# Designing a nanobody against holo-[acyl-carrier-protein] synthase

The target was bacterial holo-[acyl-carrier-protein] synthase, the enzyme that attaches the phosphopantetheine arm to acyl carrier protein.

Target sequence: MIHGIGTDIVKISRIERSLQRTEGFAEKIFVSGEIEYCASKAYPAQHFAANFAMKEAFIKAFGISSAPGMRFHDFALRHYDDGRPFIELGGATKKLFDEKKLKTAHVSISHDTDYAVAFVVIEC

The site comprised helical segments around Arg14, Phe25 and Phe52, a strand from Asp8 to Val10, and a loop from Ile64 to Arg71. The binder was a 125-residue nanobody, numbered sequentially rather than by an antibody scheme.

Starting binder sequence: QVQLQESGGGLVQAGGSLRLSCAASGHTSSINTVGWFRQAPGKEREFVGAILLVMDRKSYADSVKDRFTISRDNAKNTVYLEMNNLKPEDTAVYYCAATDEYAALSTHEGAYPYWGQGTQVTVSS

Predicted complex (target, then binder):
């Protein structure tokens, strides 16, 4: 069963400008593990944009009108050894996910030179 | 501490426009999201719209989508709610709310620890 589907498209240059011009931007949005991962890449802004797109897509798939405030730090984009992405949940968001008896949040990421996109499907 | 003050409410005829302001003071650098809520007499407070400041990302309730617009002036620490094509059912006390946590564009009032006192908007038919 599908609980919800979410997608988000993020302009990479917008993320890059925020990283350069807004003090504490990365720390406000991403957990330390996400920051370390993205910063290790040849083109960090591309990966930060993908991580942000995942967070927005997850919230849309979950249904923002039916939940207490979700925090961006409650979930993170992680990667298996083969590079495939997955979503790690924690905090109040993990508890609410489990209370609603949701099973798995699946994610797919794509990006080009200008945009990053994420699709999230929440299975129940 | 963050303090919020709404202004710009008043009486307007149906089809008219108003712009509400939400001025923030205190530790304003910690504010991440500003939301607008409203409460009509005898009803529960409901979500109107919100802005995630760091990304200029906005969301609106379906009932006000395409009529209401959120904007901001960072230099003045002020968020605006532009309300166009107002209807009698838009009559309510309007509140701005803020969170210093990284809550996404939450529609739930429980995500917002800081609230203004409200400003009355009355739309006559």
């Amino acid at each position: 069963m599908i609980h919800g589907i979410g997608t988000d498209i993020v302009k990479i240059s917008r993320i890059e400008r925020s990283l350069q011009r807004t003090e504490g931007f990365a720390e406000k949005i991403f957990v330390s593990g996400e920051i370390e991962y993205c910063a290790s890449k040849a083109y960090p802004a591309q990966h930060f944009a993908a991580n942000f797109a995942m967070k927005e897509a997850f919230i849309k798939a979950f249904g923002i009108s039916s939940a207490p405030g979700m925090r961006f730090h409650d979930f993170a984009l992680r990667h298996y050894d083969d590079g495939r992405p997955f979503i790690e949940l924690g905090g109040a968001t993990k508890k609410l996910f489990d209370e609603k008896k949701l099973k798995t949040a699946h994610v797919s990421i794509s990006h080009d030179t200008d945009y990053a996109v994420a699709f999230v499907v929440i299975e129940c | 501490q963050v303090q919020l003050q709404e202004s710009g409410g008043g009486l307007v005829q149906a089809g008219g426009s108003l712009r509400l302001s939400c001025a923030a003071s205190g530790h304003t650098s910690s504010i991440n999201t500003v939301g607008w809520f409203r409460q009509a007499p005898g009803k529960e407070r409901e979500f109107v719209g919100a802005i995630l400041l760091v990304m200029d990302r906005k969301s609106y309730a379906d009932s006000v989508k395409d009529r209401f617009t959120i904007s901001r002036d960072n230099a003045k620490n002020t968020v605006y709610l532009e309300m166009n094509n107002l209807k009698p059912e838009d009559t309510a006390v309007y509140y701005c709310a803020a969170t210093d946590e990284y809550a996404a564009l939450s529609t739930h009032e429980g995500a917002y620890p800081y609230w203004g006192q409200g400003t009355q908007v009355t739309v006559s038919s």

All complexes described here were modelled, and their binding outcomes are predictions, not measurements. Each variant carried mutations in the binder and was compared with the parent sequence, meaning the best design up to that point.

## The CDR3 loop and its neighbours

The first variant carried H108F in CDR3. The starting binder had no reliable position on the target, so neither His108 nor any other original residue could be assigned a partner. Upon this mutation, the complex was predicted to form less readily. The variant also lacked a settled pose, leaving no structural explanation.

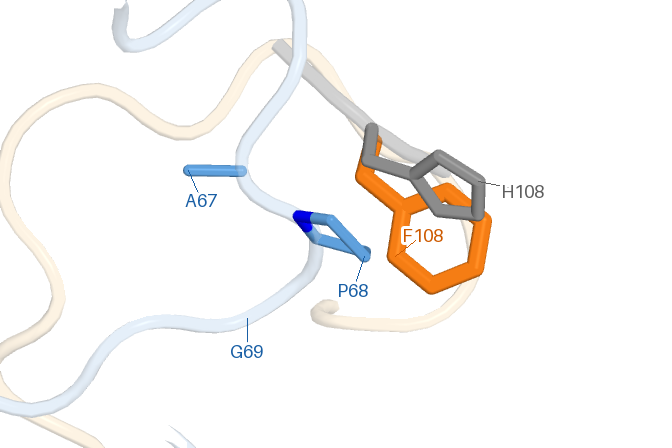
H108F near target Ala67, Pro68 and Gly69, with the old side chain in gray, the new one in orange and target residues in blue. Dashes in these pictures mark polar contacts in a single prediction; only those that persist from model to model count as bonds in the text.

The next variant combined H108F with V54A, which shortened a branched side chain in CDR2. The result was likely a poorer binder than the parent sequence. Its placement remained uncertain, and the smaller residue did not rescue H108F.

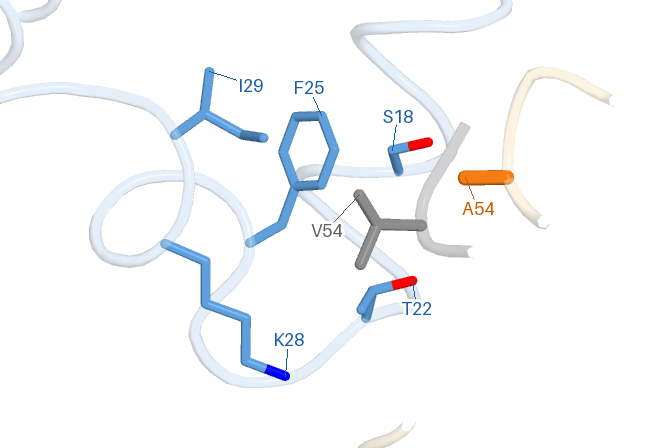
V54A with target Ser18, Thr22, Phe25, Lys28 and Ile29.

S29A, D56S, Y102S and S106Y altered all three CDRs, removing an acid and moving an aromatic ring along CDR3. Their predicted effect on binding was essentially nil. With neither complex well defined, this said little about the individual positions.

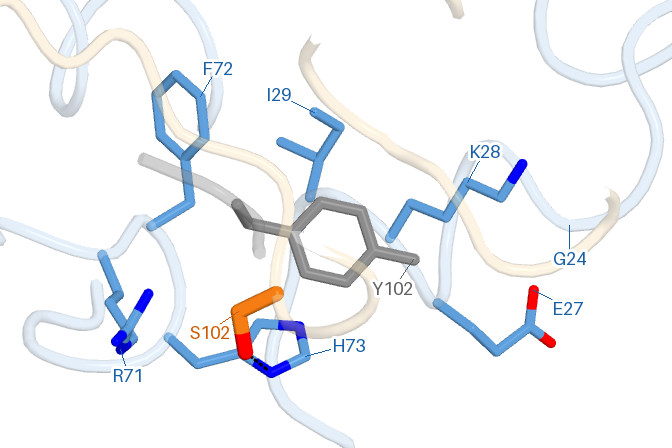
Y102S with target residues including Lys28, Ile29, Arg71 and Phe72.

M55L in CDR2 was then joined with Y102N, T107S and H108F in CDR3. The set left predicted binding about unchanged, although the model now yielded identifiable contacts. Leu55 lay against target Ile15, Phe25 and Phe52 and made a backbone hydrogen bond to Arg14. Asn102 rested on target Arg71 and His73 and paired its backbone with that of Phe72. Phe108 met target Ser65, while Ser107 found no lasting partner. These contacts brought no clear gain, and the parent sequence was kept.

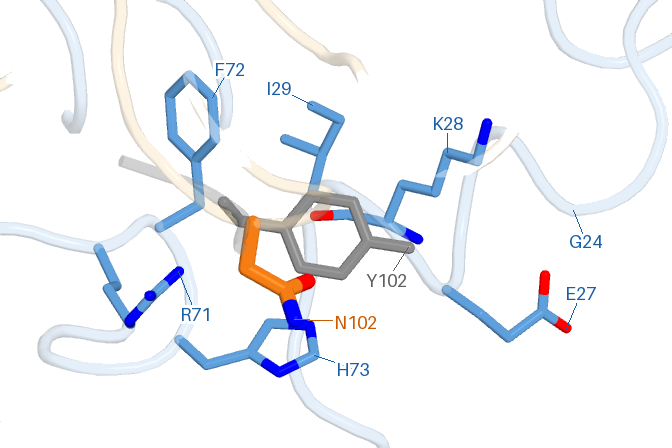
Y102N with target residues including Arg71, Phe72 and His73.

L105S, S106G, T107F and H108F gave CDR3 two small residues followed by two aromatic ones. The prediction counted this combination a loss for binding. No dependable pose emerged to show which mutation was responsible.

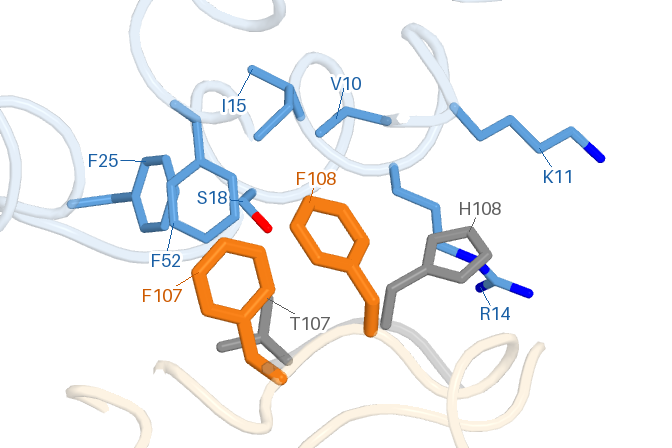
H108F and T107F near target Arg14, Ile15, Phe25 and Phe52, with the parent laid onto the variant's pose.

T107K replaced a short polar side chain with a long, positively charged one. If made, this mutation would probably leave binding much as it was. The lysine had no identifiable partner in a complex that was still unresolved.

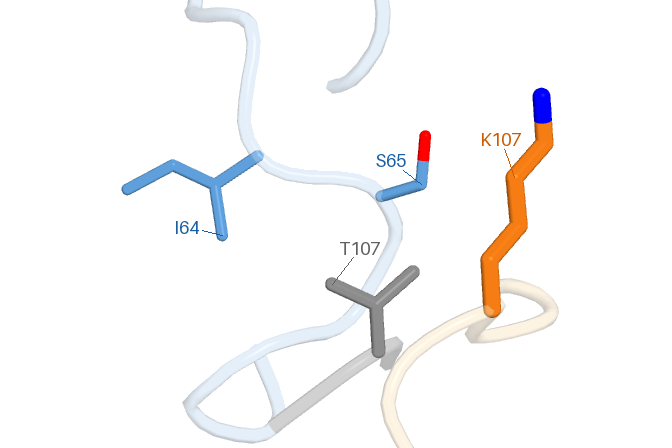
T107K with target Ile64 and Ser65.

R57V, Y102D, T107E and H108Y removed a positive charge from CDR2 and placed two acids and a tyrosine in CDR3. With these mutations, the modelled complex formed less readily. The pose was again too uncertain to suggest a cause.

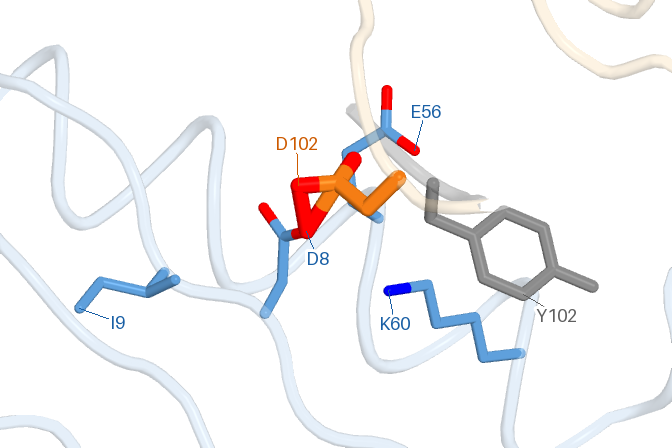
Y102D near target Asp8, Ile9, Glu56 and Lys60, with the parent laid onto the variant's pose.

V54A was next combined with three mutations that added charges to CDR3: S106R, G110E and A111D. This was likely a better binder, and it became the parent sequence. In a now defined pose, Ala54 sat against target Phe25 and made a backbone hydrogen bond to Ser18. Arg106 lay against target Arg71 despite their like charges, Asp111 grazed Gly69, and Glu110 had no persistent contact. A small residue may have let CDR2 approach the helices closely, but the gain belonged to the four mutations together.

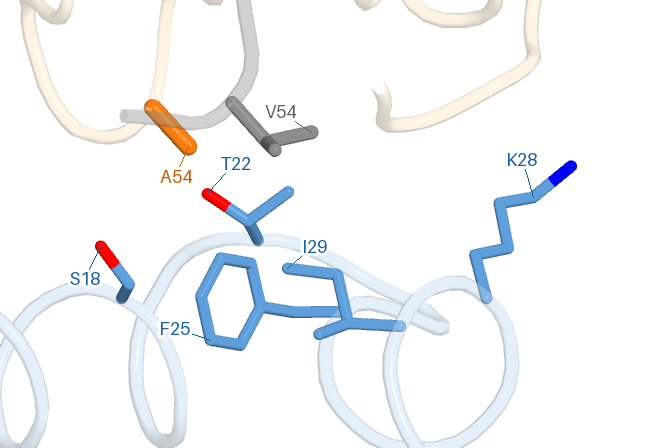
V54A beside target Ser18, Thr22 and Phe25, with Lys28 and Ile29 also drawn.

## The hydrophobic surfaces and their margins

L105S removed a leucine that rested on target Ile59 and Ile64. Its predicted effect was to improve binding, and it was carried forward. Ser105 touched target Ala67, while neighbouring Ala104 gained contacts with Ile59 and Met70, including a hydrogen bond between its backbone and that of Met70. Arg106 also lost its unfavourable proximity to target Arg71. The smaller side chain probably allowed the loop to seat better, repaying the loss of the leucine's hydrophobic contacts.

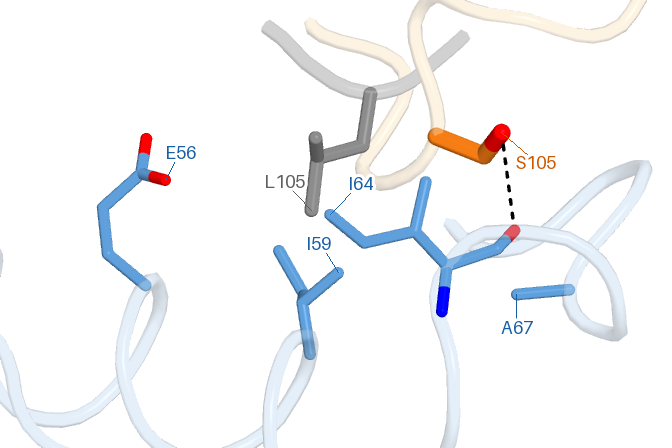
L105S with target Glu56, Ile59, Ile64 and Ala67.

M55W enlarged the CDR2 residue nestled among target Arg14, Ile15, Phe25 and Phe52. The mutation greatly weakened predicted binding. Yet the tryptophan reached target Val10 and Ser18, kept the contacts with Ile15 and both phenylalanines, and made a backbone hydrogen bond to Arg14. Binder Arg72 even lost its like-charge approach to Arg14. The contacts alone did not explain the penalty, though a rigid indole may have fitted this surface less well than flexible methionine.

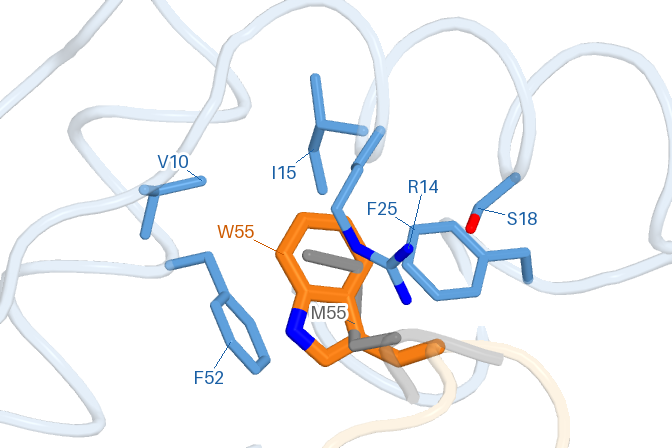
M55W with target Val10, Arg14, Ile15, Ser18, Phe25 and Phe52.

K58T changed a CDR2 lysine that had no consistent contact with the target. The model rated it a gain for binding, and it entered the parent sequence. Thr58 was equally uninvolved, and binder Tyr102 lost a contact with target Phe25. Any benefit was presumably indirect, perhaps through charge or loop conformation.

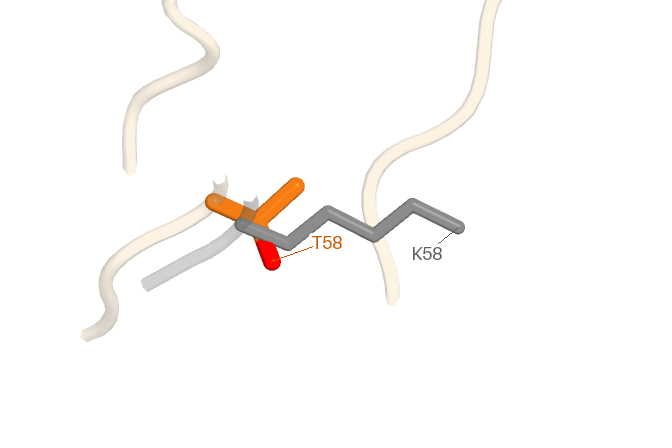
K58T, with no target residue close enough to be drawn.

## The Ile64 to Arg71 loop of the target

H108F was then tested in the current parent sequence, where His108 lay against target Ser65 and Pro68 and hydrogen-bonded to the Ser65 backbone. If this mutation were made alone, binding would probably be severely compromised. Phe108 spread along the target from Ser65 to Pro68 but could not make the hydrogen bond, and binder Glu110 lost contact with Pro68. In this background, broader nonpolar contact apparently did not compensate.

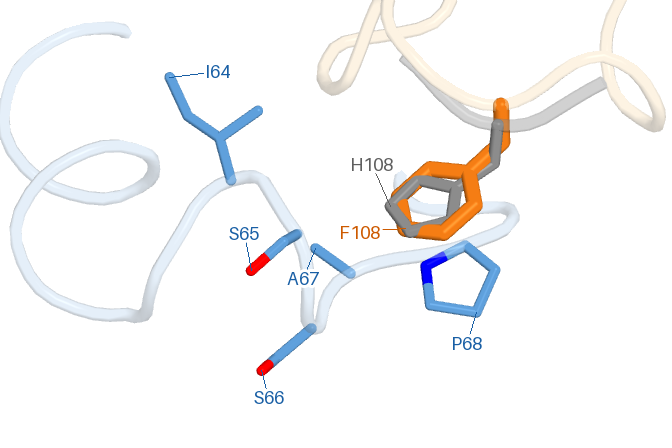
H108F with the target loop from Ile64 to Pro68.

The following variant paired H108F with A103Y, replacing both that histidine and an alanine that only brushed target Met70, Arg71 and Phe72. Upon the double mutation, the complex was predicted to form more readily, and both changes were retained. Tyr103 lay on target Gly69 and Arg71, and Phe108 on Ser65, Ala67 and Pro68. Binder Asp100 gained a salt bridge and a backbone hydrogen bond with target Lys28, and Ala54 reached Thr22. Contacts from binder Leu52, Ala104 and Thr107 to target Phe52, Arg71 and Ile64, respectively, were lost.

Since this variant differed from the preceding one only by A103Y, the tyrosine accounted for the reversal, perhaps by bracing CDR3 against the target loop. Whether Phe108 itself helped remained unknown, because A103Y was never tested with His108.

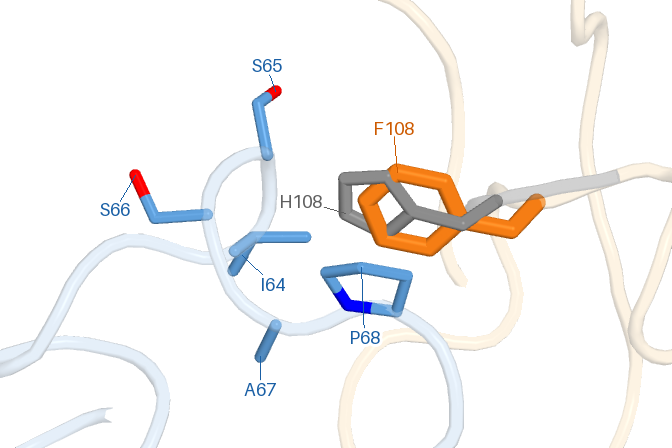
H108F in the double mutant, with target Ile64, Ser65, Ser66, Ala67 and Pro68.

## The central contacts of CDR2 and CDR3

M55L and T107S altered the methionine lying on target Arg14, Ile15, Phe25 and Phe52, and a threonine at the fringe of Ile64. The result was likely a far poorer binder than the parent sequence. Leu55 kept the hydrophobic partners but no longer touched Arg14, and Ser107 made no sustained contact. Methionine's longer reach may have mattered, although the two mutations were not separated. Both had appeared in an earlier neutral variant, but its poorly placed parent had no defined interface to lose.

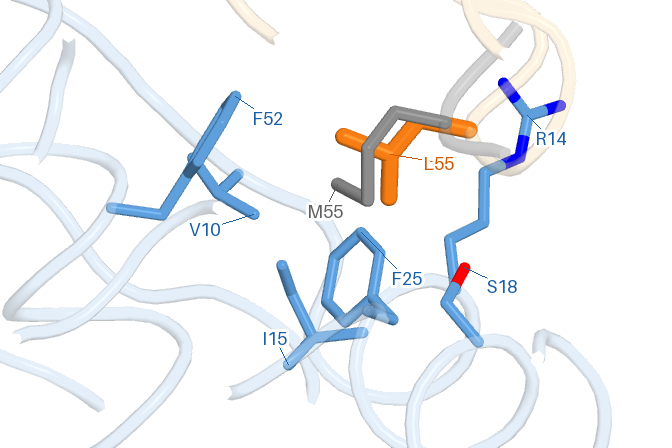
M55L with target Val10, Arg14, Ile15, Ser18, Phe25 and Phe52.

R57Y, Y102L, A104T and F108G changed four engaged residues. Arg57 formed salt bridges with target Asp8 and Glu56 and a hydrogen bond to the Ile9 backbone. Tyr102 lay among target Phe25, Lys28, Ile29 and Phe72, Ala104 against Ile59, Met70 and Phe72, and Phe108 along the loop at Pro68. The combined effect was to reduce predicted binding sharply. The binder no longer held a reliable pose, plausibly because charge pairing and close packing were disturbed at once.

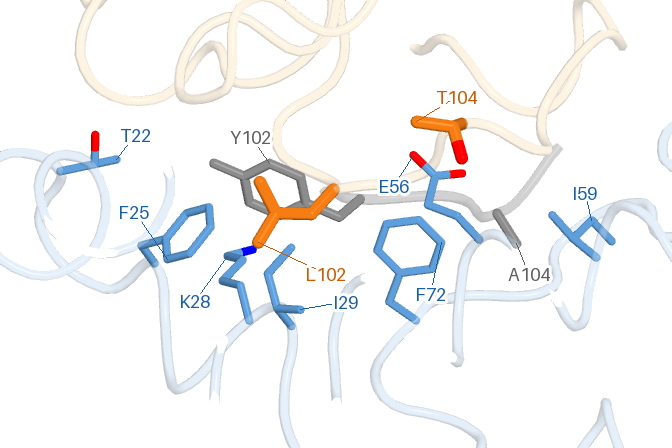
Y102L and A104T near target Phe25, Ile29, Ile59 and Phe72, with the variant laid onto the parent's pose.

D56G removed the binder aspartate that formed a salt bridge with target Arg14. This markedly weakened modelled binding. Glycine made only glancing contact with Arg14, and Phe108 lost its contact with target Ser65. The missing charge pair was the simplest explanation, with added flexibility a possible contributor. The earlier neutral variant containing D56S had been compared with a parent in which no such bridge was established.

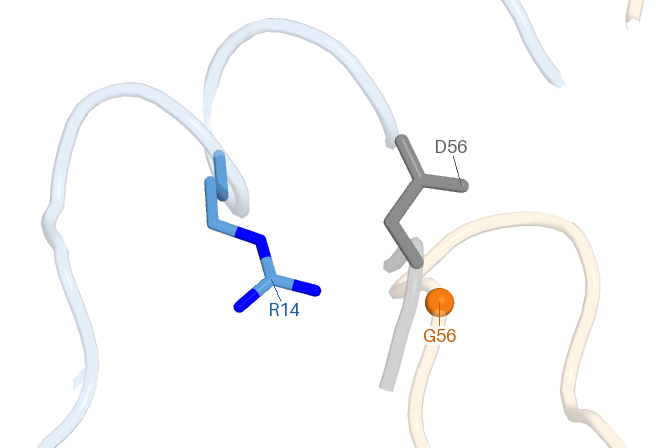
D56G with target Arg14.

N32L, Y102N, Y103A and R106G were introduced together. Asn32 only skimmed target Lys28, Tyr102 occupied the patch around Phe25 and Ile29, Tyr103 covered Gly69 and Arg71, and Arg106 by now formed a salt bridge with Glu56. The prediction counted the set a heavy loss for binding.

Leu32 reached target Lys28 and Ile29, and other CDR1 residues gained hydrogen bonds to Glu23 and Lys28. Asn102 kept the backbone pairing with target Phe72 and hydrogen-bonded to His73, but left Phe25 and Ile29. Ala103 made little contact and Gly106 none that lasted. The salt bridges from binder Arg57 and Arg106 to target Glu56, and from Asp100 and Glu101 to Lys28, all disappeared. The new contacts apparently could not replace the lost aromatic packing and charge pairs.

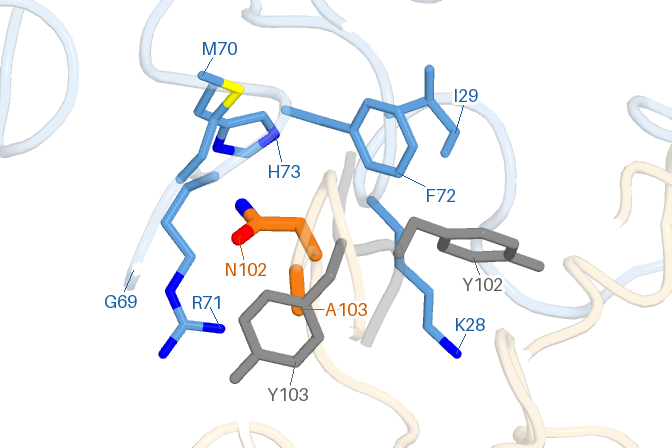
Y102N and Y103A with target Lys28, Ile29 and the segment from Gly69 to His73.

Y102F removed only the hydroxyl of the tyrosine that lay among target Phe25, Lys28, Ile29 and Phe72 and paired its backbone with Phe72. If made, it would probably impair binding. Phe102 preserved all those contacts, and binder Leu52 regained target Phe52, but Glu101 lost its salt bridge with Lys28. The hydroxyl had no identified hydrogen-bond partner, so it may have acted indirectly by helping to position the loop.

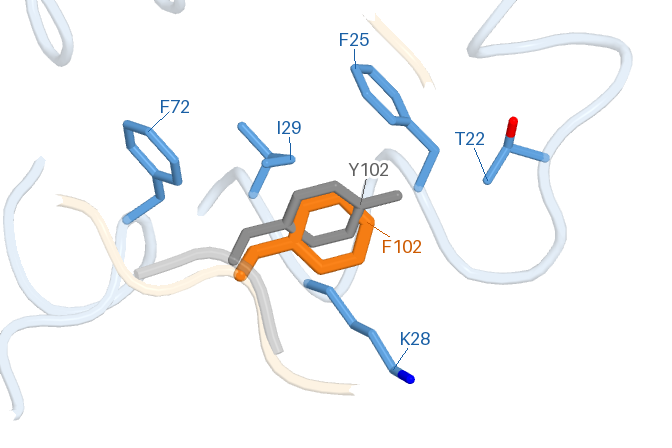
Y102F with target Thr22, Phe25, Lys28, Ile29 and Phe72.

## The complete interface

The best design carried V54A, K58T, A103Y, L105S, S106R, H108F, G110E and A111D. It was predicted to bind far better than the starting sequence, through a well-defined interface.

Final binder sequence: QVQLQESGGGLVQAGGSLRLSCAASGHTSSINTVGWFRQAPGKEREFVGAILLAMDRTSYADSVKDRFTISRDNAKNTVYLEMNNLKPEDTAVYYCAATDEYYASRTFEEDYPYWGQGTQVTVSS

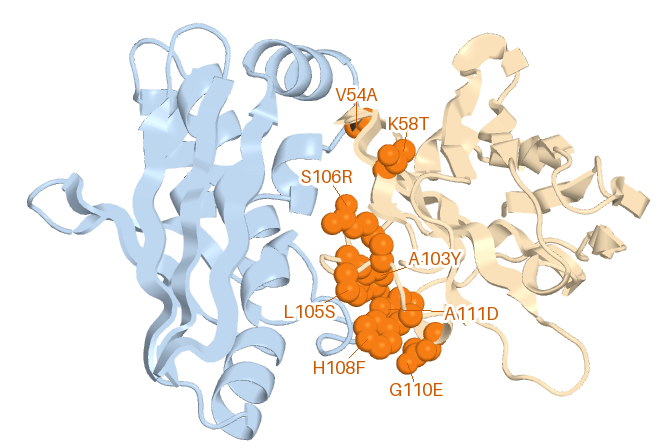
The final complex, with the target in pale blue, the binder in pale orange and side chains that differ from the start as orange spheres.

In CDR2, the predictions favored a small residue at 54 against target Thr22 and Phe25, and flexible methionine at 55 across Arg14, Ile15, Phe25 and Phe52. Complementary charges followed, with binder Asp56 facing target Arg14 and binder Arg57 facing target Asp8 and Glu56.

In CDR3, they favored acids at 100 and 101 for target Lys28, tyrosine at 102 for the Phe25, Ile29 and Phe72 patch, and tyrosine at 103 over Gly69 and Arg71. Small residues suited 104 and 105, where the binder approached target Ile59, Ile64 and Met70 closely. Arg106 paired with target Glu56, Phe108 covered the loop at Pro68, and Asp111 hydrogen-bonded to the Gly69 backbone. Several of these preferences rested on modelled contacts or grouped mutations rather than on isolated tests.

The predictions disfavored tryptophan at 55, glycine at 56, loss of the hydroxyl at 102, and phenylalanine at 108 without Tyr103. Overall, they favored side chains that fitted closely and preserved the salt bridges over those that merely touched more of the target.